# Nanobody substitutions against a DUF4926 domain-containing protein from Nostocales

Target sequence: MTPNENNNSTPIEKDDLVGLNRDIDENLKEGLVGKVEECDQDGFEVKFPLPGDKDLSAKLPREDIDFLVGTKQLENENKS

Starting nanobody (both chains are numbered sequentially): QVQLVESGGGLVQPGGSLRLSCVDSRSSSRLGNYNWYRQAPGKERELVAALFLVGRPTYADSVKGRFTISRDNAKNTVYLQMRDLKPEDTAVYYCNLIDYRDMKASPWGQGTQVTVSS

Predicted structure:
């Protein structure tokens, strides 16, 4: 399901990999990669899994994240 | 399944250097984040450095300018180069991999002990 976005370049969908393009807080730094869990009118719920069974989730606006890998490409890369 | 092995720790004097290694013995390559953590006695495990698919690596403030994370794709090895070591860097150091396929972290290994003492 794809929410309404600001119609920028690359639409971001559930299960895409995205990267933070700026520091958000002490734990969410520029360059961190996460997976989109939900998309809605208020932004993207992104899960940033960490070691030790810890996860960080944040609701982020489109401007804080960059598209990295789509779900289809990710499945192909990991299966070869 | 992912199995990472840390090595390169040891006893070093303040101001010294060590390079830690993180090797995946079961696989030659994976799409994922590599991270180094450390745990000093009686403290919580803390993130020290992270290497991502894109963008610049990140570092804990306490190690910025002294530690460098890097990857050698030919050897399937991630390194943590530590310079200007201080007693507060004494800890067991752990690496892990977060696999982008399922976004799950690799299990913790035994780690490698770094001891900085005069």
């Amino acid at each position: 399901m794809t929410p309404n976005e600001n119609n920028n370049s690359t639409p971001i969908e559930k299960d895409d990999l995205v990267g933070l393009n700026r520091d958000i807080d002490e734990n969410l730094k520029e360059g961190l990669v996460g997976k989109v869990e939900e998309c809605d009118q208020d932004g993207f719920e992104v899960k940033f899994p960490l070691p030790g069974d810890k996860d960080l989730s944040a609701k982020l606006p489109r401007e804080d994240i960059d598209f990295l890998v789509g779900t289809k490409q990710l499945e192909n890369e990991n299966k070869s | 399944q992912v199995q990472l092995v840390e090595s390169g720790g040891g006893l070093v004097q303040p101001g010294g250097s060590l390079r830690l290694s993180c090797v995946d013995s079961r696989s030659s390559s994976r799409l994922g984040n590599y991270n180094w953590y450390r745990q000093a006695p009686g403290k919580e495990r803390e993130l020290v450095a992270a290497l991502f698919l894109v963008g610049r690596p990140t570092y804990a403030d306490s190690v910025k300018g002294r530690f460098t994370i890097s990857r050698d794709n030919a050897k399937n090895t991630v390194y943590l180069q530590m310079r200007d070591l201080k007693p507060e860097d004494t800890a067991v150091y752990y690496c892990n991999l977060i696999d982008y396929r399922d976004m799950k972290a690799s299990p913790w290994g035994q780690g490698t002990q770094v001891t900085v003492s005069s």

All structures and binding effects here are predictions from evaluating computer-generated interfaces, not measurements.

## Tyr100→Asn

Tyr100→Asn, in the binder's CDR3, is disfavored by the calculation, so the starting sequence remains the working design. Neither version has a reliable docking arrangement. A large aromatic ring may be more useful here than a small polar amide, but no contacts can be assigned to confirm that.

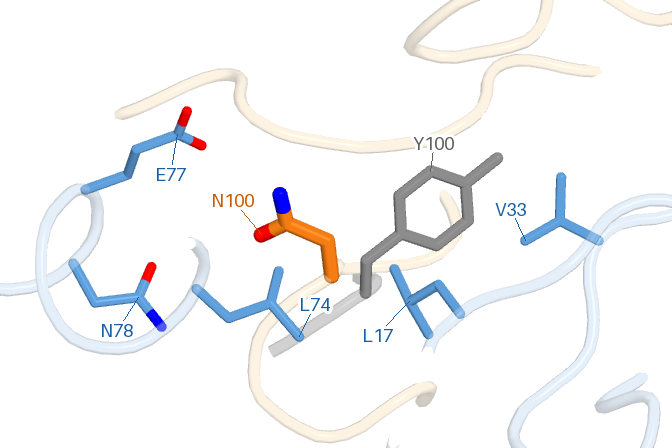
Tyr100→Asn, with the old side chain in gray, the new one in orange and target residues, including Leu17, Val33 and Leu74, in blue. In every panel, a dashed line is a polar contact in that particular model; some don't hold up in repeat predictions, and the text doesn't count them.

## Phe52→Tyr and Ile98→Thr

The calculation is indifferent to Phe52→Tyr in CDR2 paired with Ile98→Thr in CDR3, and neither is kept. Both put a hydroxyl on a hydrophobic position. With the binder's placement uncertain before and after, the tie says little about either site.

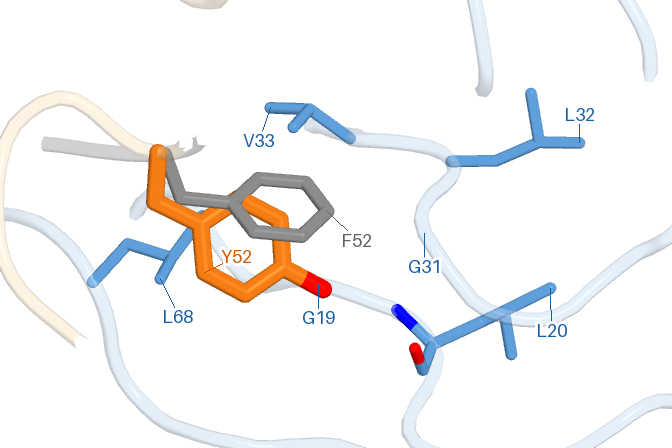
Phe52→Tyr, with the old binder overlaid on the new pose, near target Gly19, Gly31, Val33 and Leu68.

## Met103→Asp

Met103→Asp in CDR3 is disfavored, and methionine stays. A flexible, nonpolar side chain becomes a short, charged one that is costly to bury. That could explain the result, although both complexes are too uncertain to show it.

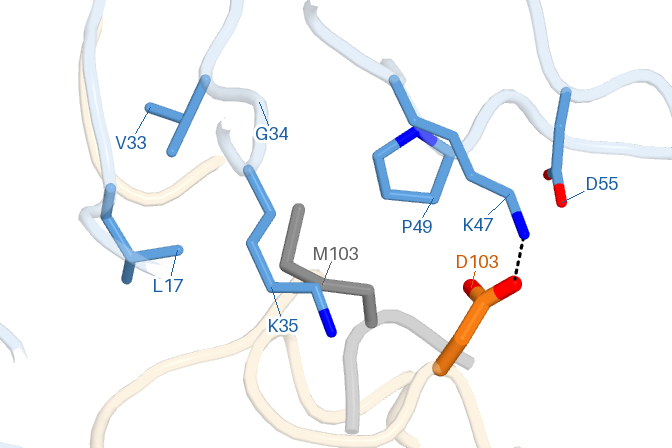
Met103→Asp with target Val33, Gly34, Lys35 and Pro49.

## Ser29→Phe

The calculation favors Ser29→Phe in CDR1, and this candidate becomes the working design. The binder now has a dependable placement, yet Phe29 makes no consistent contact with the target. The ring might act indirectly by shaping the loop; the contacts do not explain the gain.

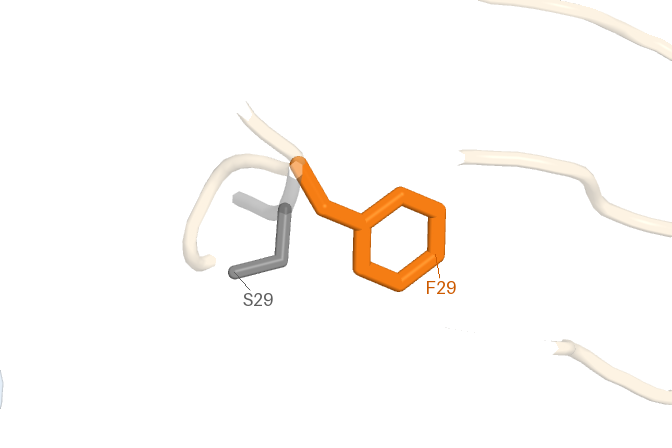
Ser29→Phe, with no target residue close enough to be drawn.

## Leu31→Asn and Met103→Ile

Leu31→Asn in CDR1 with Met103→Ile in CDR3 is strongly disfavored and is discarded. In the working design, Leu31 rests against target Glu77, while Met103 lies across target Leu17, Val33, Gly34, Lys35 and Pro49. The candidate has no reliable placement. Shorter, branched isoleucine may be unable to cover that patch, but the polar residue at 31 could also be responsible.

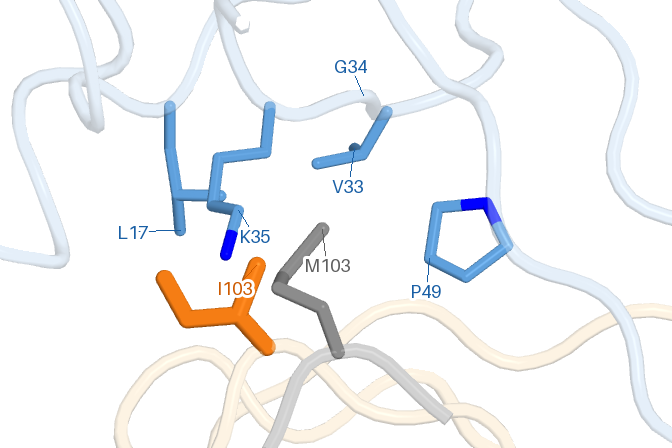
Met103→Ile with target Leu17, Val33, Gly34, Lys35 and Pro49.

## Ala50→Leu, Tyr100→Thr and Ser106→Leu

Combining Ala50→Leu in CDR2 with Tyr100→Thr and Ser106→Leu in CDR3 gives a disfavored candidate, which is set aside. Ala50 sits against target Gly31, Tyr100 against target Leu17 and Val69, and Ser106 grazes target Pro51. Docking becomes uncertain after the changes. Crowding at 50 and lost aromatic surface at 100 are both plausible causes.

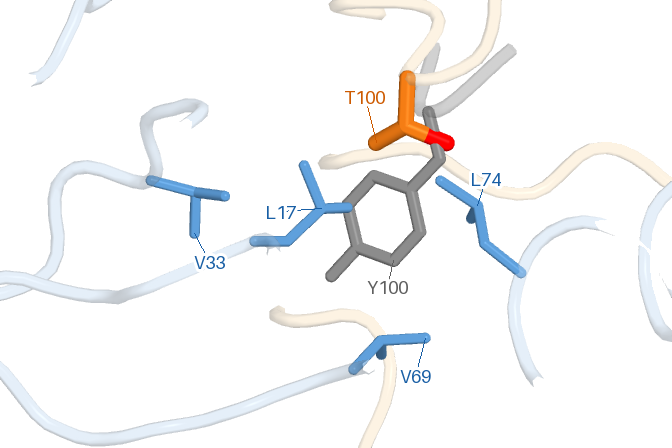
Tyr100→Thr with target Leu17, Val33, Val69 and Leu74.

## Arg101→Ile

Arg101→Ile in CDR3 is neither favored nor disfavored, so arginine stays. Isoleucine touches target Asn78 just as arginine does, while binder Met103 loses its contact with target Val33. The positive charge at 101 therefore appears dispensable.

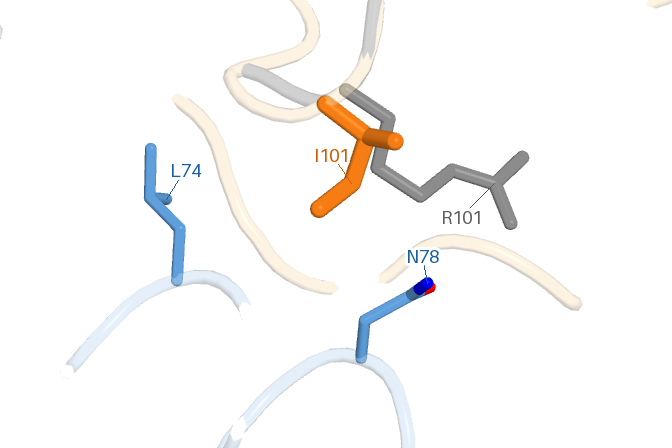
Arg101→Ile beside target Leu74 and Asn78.

## Ala50→Ser and Pro107→Ile

The calculation disfavors Ala50→Ser together with Pro107→Ile in CDR3, and both are dropped. Ala50 meets target Gly31 and Pro107 only brushes target Pro51, yet the candidate cannot be placed with confidence. Serine adds polarity at a small contact, and removing proline loosens the backbone; either might matter.

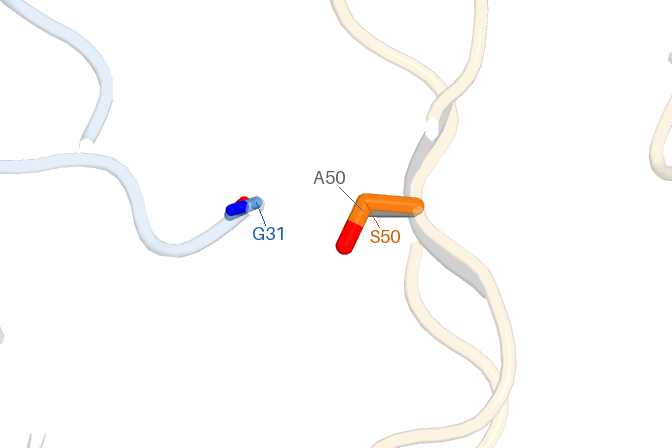
Ala50→Ser beside target Gly31, with the variant overlaid on the earlier design's pose.

## Phe52→Trp, Ile98→Gln and Ser106→Tyr

Phe52→Trp, Ile98→Gln and Ser106→Tyr are heavily disfavored as a set, leaving the working design unchanged. Phe52 contacts target Gly19, Gly31 and Leu68, Ile98 covers target Val33 and Pro49, and Ser106 skims target Pro51. No convincing arrangement emerges for the candidate. Tryptophan may be too bulky, and glutamine puts an amide against a nonpolar surface, but the three effects cannot be separated.

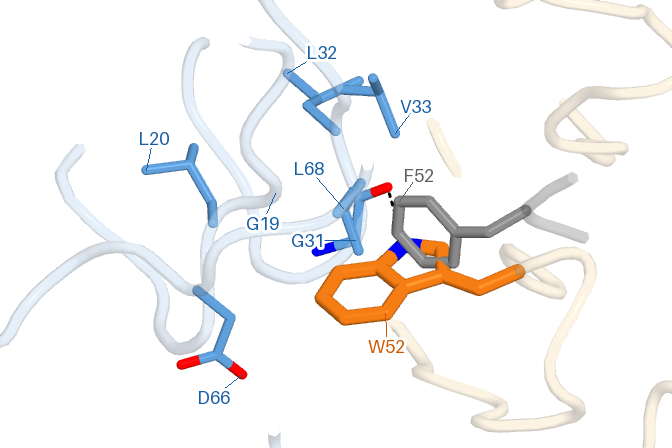
Phe52→Trp with target Gly19, Gly31, Val33 and Leu68.

## Leu31→Tyr and Arg101→Lys

Leu31→Tyr with Arg101→Lys comes out about even in the calculation and is not adopted. The binder docks differently. Tyr31 keeps leucine's contact with target Glu77, adds Leu17, Val69 and Leu74, and hydrogen-bonds to Gln73. Lys101 keeps target Asn78, adds Leu74, forms a salt bridge with Glu75 and makes a backbone hydrogen bond to Lys35. A richer set of local contacts does not necessarily improve the predicted interface as a whole.

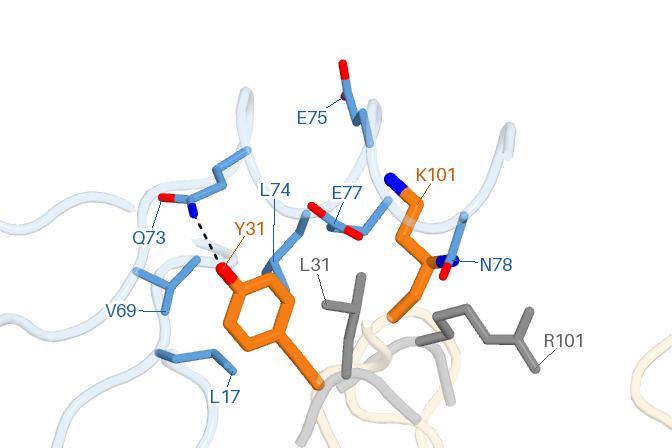
Leu31→Tyr and Arg101→Lys with target Leu17, Val69, Gln73, Leu74, Glu75, Glu77 and Asn78.

## Ile98→Val

Ile98→Val is disfavored by the calculation, and isoleucine is retained. Ile98 lies against target Val33 and Pro49, whereas the valine candidate has no dependable placement. Valine is similarly branched and hydrophobic but one carbon smaller, which suggests that reach matters at this patch.

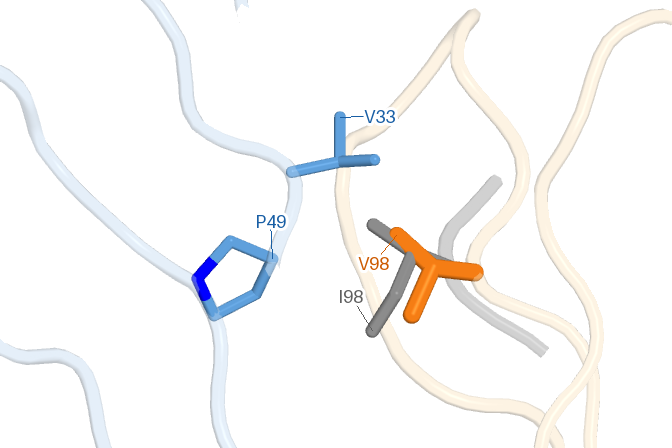
Ile98→Val beside target Val33 and Pro49.

## Ala50→Ser, Phe52→Tyr and Tyr100→Gln

The calculation strongly disfavors the trio Ala50→Ser, Phe52→Tyr and Tyr100→Gln, so none carries forward. The original residues contact a largely nonpolar target surface: Gly31 for Ala50; Gly19, Gly31 and Leu68 for Phe52; and Leu17 and Val69 for Tyr100. The new complex is poorly defined. All three substitutions add polarity, which may suit this surface badly.

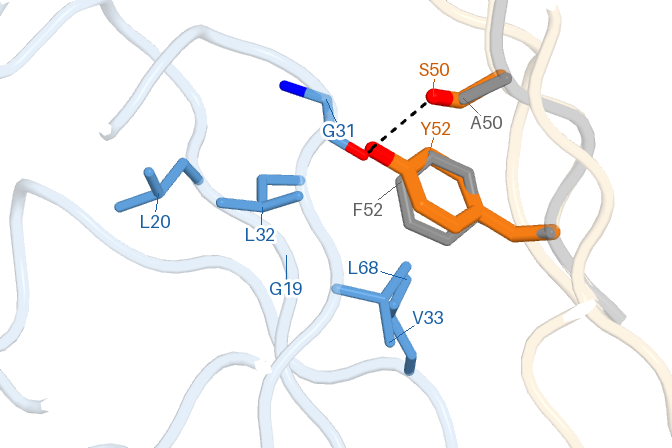
Phe52→Tyr and Ala50→Ser with target Gly19, Gly31, Val33 and Leu68.

## Asn33→Arg and Ala105→Pro

Asn33→Arg in CDR1 plus Ala105→Pro in CDR3 is also strongly disfavored and is left behind. Binder Asn33 touches target Val33, and Ala105 sits against target Leu50 and Pro51. With the substitutions, the docking is unresolved. Arginine could bring an unpaired charge onto a hydrophobic patch, while proline could distort CDR3.

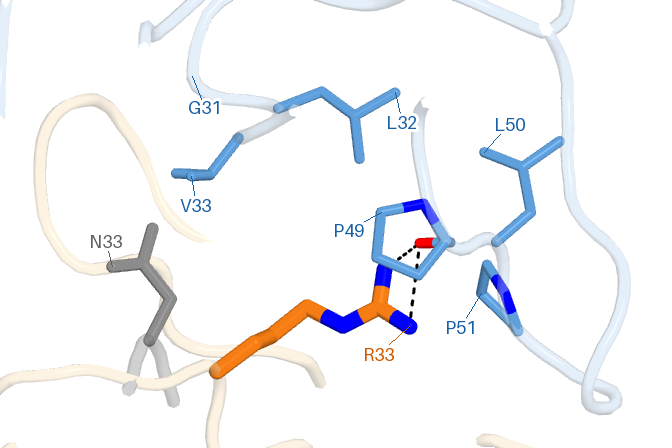
Asn33→Arg with target Gly31, Val33, Pro49 and Pro51.

## Leu31→Ile and Lys104→Leu

Pairing Leu31→Ile with Lys104→Leu in CDR3 is disfavored, so the working design stands. Leu31 contacts target Glu77 and Lys104 makes only glancing contact with target Pro49; the candidate lacks a trustworthy placement. Altered branching at 31 or lost charge at 104 might contribute, but these sparse contacts offer no clear explanation.

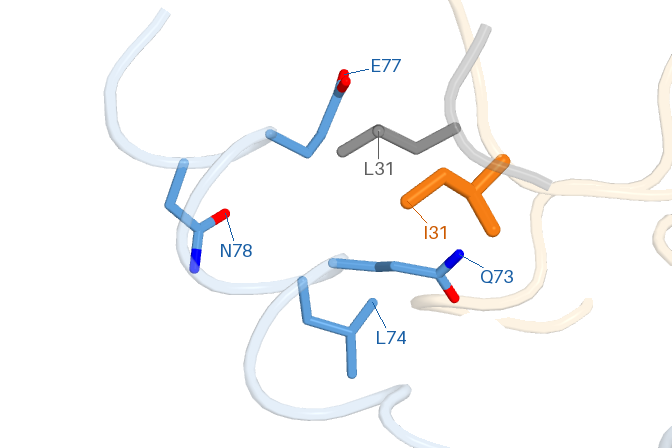
Leu31→Ile beside target Gln73, Leu74, Glu77 and Asn78.

## Tyr100→Val and Lys104→His

The calculation disfavors Tyr100→Val with Lys104→His, and neither is retained. Tyr100 spans target Leu17 and Val69, Lys104 is at the fringe near target Pro49, and their replacements leave the docking uncertain. Valine is hydrophobic but much smaller than tyrosine. Together with the asparagine, threonine and glutamine candidates, this suggests the ring matters, although only asparagine is tested alone.

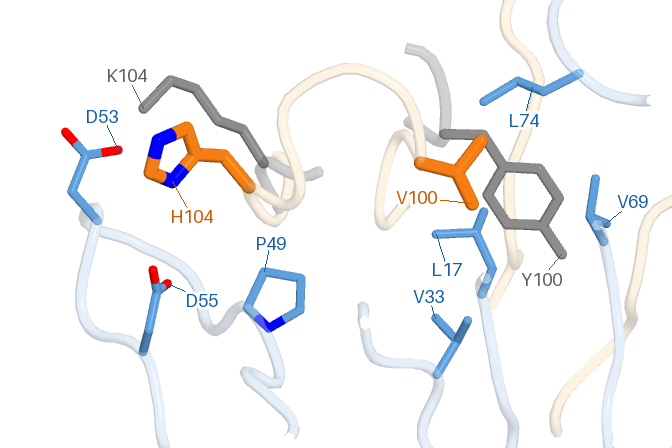
Tyr100→Val and Lys104→His, overlaid on the earlier design's pose, with target Leu17, Pro49, Asp53, Asp55 and Val69.

## Asn35→Leu and Ser106→Ile

Asn35→Leu in CDR1 alongside Ser106→Ile is disfavored and goes no further. Binder Asn35 only just reaches target Gly31, as Ser106 does target Pro51. Larger hydrophobic side chains might be expected to strengthen such contacts, but no reliable complex results. The contacts do not reveal why.

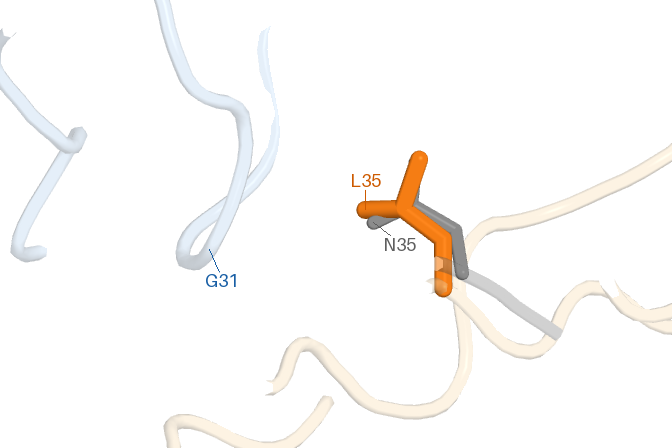
Asn35→Leu beside target Gly31.

## Asn33→Phe, Leu53→Pro and Arg101→Ile

Asn33→Phe, Leu53→Pro in CDR2 and Arg101→Ile are together favored by the calculation, and all three enter the working design. Phe33 keeps asparagine's contact with target Val33 and adds Leu17. Pro53 meets target Leu74, where leucine had no consistent partner. Position 101 trades its contact with target Asn78 for a backbone hydrogen bond to Lys35.

The binder also shifts. Its Phe52 gains target Val33 and Val69, and its Val54 gains target Gln73. Binder Leu31 leaves target Glu77, and Ala50 and Phe52 leave target Gly31. Better hydrophobic coverage is a plausible reason for the gain. Since Arg101→Ile alone is neutral, the other two substitutions probably contribute, though neither is isolated.

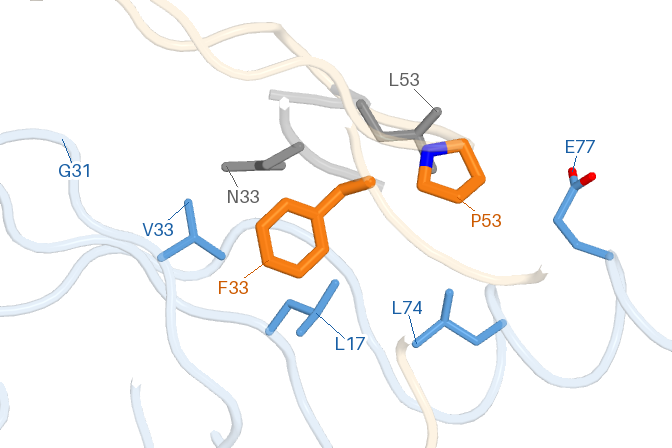
Asn33→Phe and Leu53→Pro with target Leu17, Gly31, Val33, Leu74 and Glu77.

## Phe52→Val and Ile101→Asp

The calculation strongly favors Phe52→Val with Ile101→Asp, and both are carried forward. Val52 retains phenylalanine's contacts with target Val33, Leu68 and Val69, giving up Leu17. Asp101 preserves the backbone hydrogen bond to target Lys35. Elsewhere, binder Leu31 regains target Glu77, Phe33 reaches target Pro49, and framework Tyr37 meets target Pro51.

The smaller valine may let the surrounding residues settle closer. Aspartate might also suit the positive charge of target Lys35, but no salt bridge appears, and the gain belongs to the pair.

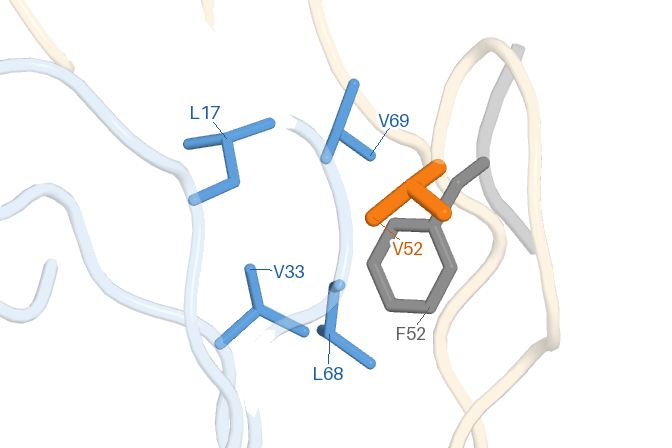
Phe52→Val with target Leu17, Val33, Leu68 and Val69.

## The resulting design

This last candidate is the best overall, strongly favored over the start and with a confidently predicted interface. Its net substitutions are Ser29→Phe, Asn33→Phe, Phe52→Val, Leu53→Pro and Arg101→Asp.

Final sequence: QVQLVESGGGLVQPGGSLRLSCVDSRSSFRLGFYNWYRQAPGKERELVAALVPVGRPTYADSVKGRFTISRDNAKNTVYLQMRDLKPEDTAVYYCNLIDYDDMKASPWGQGTQVTVSS

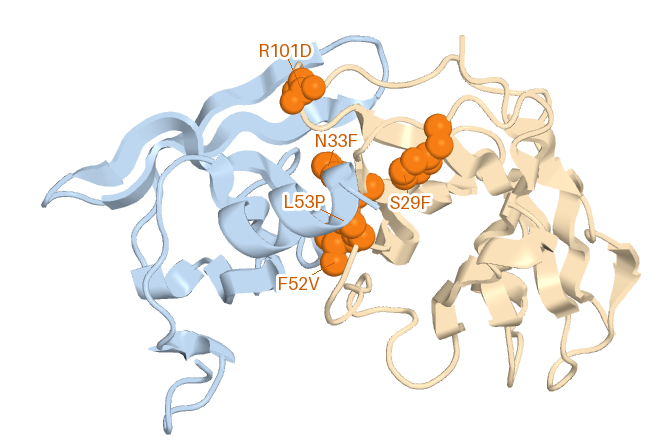
The final complex, with the target in pale blue, the binder in pale orange and side chains that differ from the start as orange spheres.

## What the predictions favor against this target

The predictions favor well-fitted hydrophobic coverage of the target's strands. On the binder, that means an aromatic Phe33 over target Leu17, Val33 and Pro49, a compact Val52 against target Val33, Leu68 and Val69, and the full length of Ile98 against target Pro49. Flexible Met103 extends across target Gly34, Lys35, Lys47 and Pro49. Tyr100 combines packing on target Leu17, Lys35 and Leu74 with a hydrogen bond to the backbone of target Asp15.

Nonpolar binder residues Leu31, Pro53 and Val54 cover the target's helical region around Gln73, Leu74 and Glu77. The framework participates too: Tyr37, Arg45 and Trp108 surround target Pro51, and Leu47 lies on target Gly31 and Leu32. Phe29 is worth keeping, although its benefit seems indirect.

Polar contacts complete the modelled interface. Binder Tyr100 and Asp101 make backbone hydrogen bonds to target Lys35, so position 101 needs no positive charge. Binder Thr58 hydrogen-bonds to the backbone of target Gly31, while Arg56 and Lys64 form salt bridges with target Asp66 and Glu30, respectively. Binder Asp61 also lies near Glu30, a possible repulsion that remains untested.

The clearest things to avoid, each disfavored alone, are valine at binder position 98, asparagine at 100 and aspartate at 103. With less certainty, because they appear only in combinations, the predictions also discourage arginine at 33, larger or more polar residues at 50 and 52, and extra bulk at 106.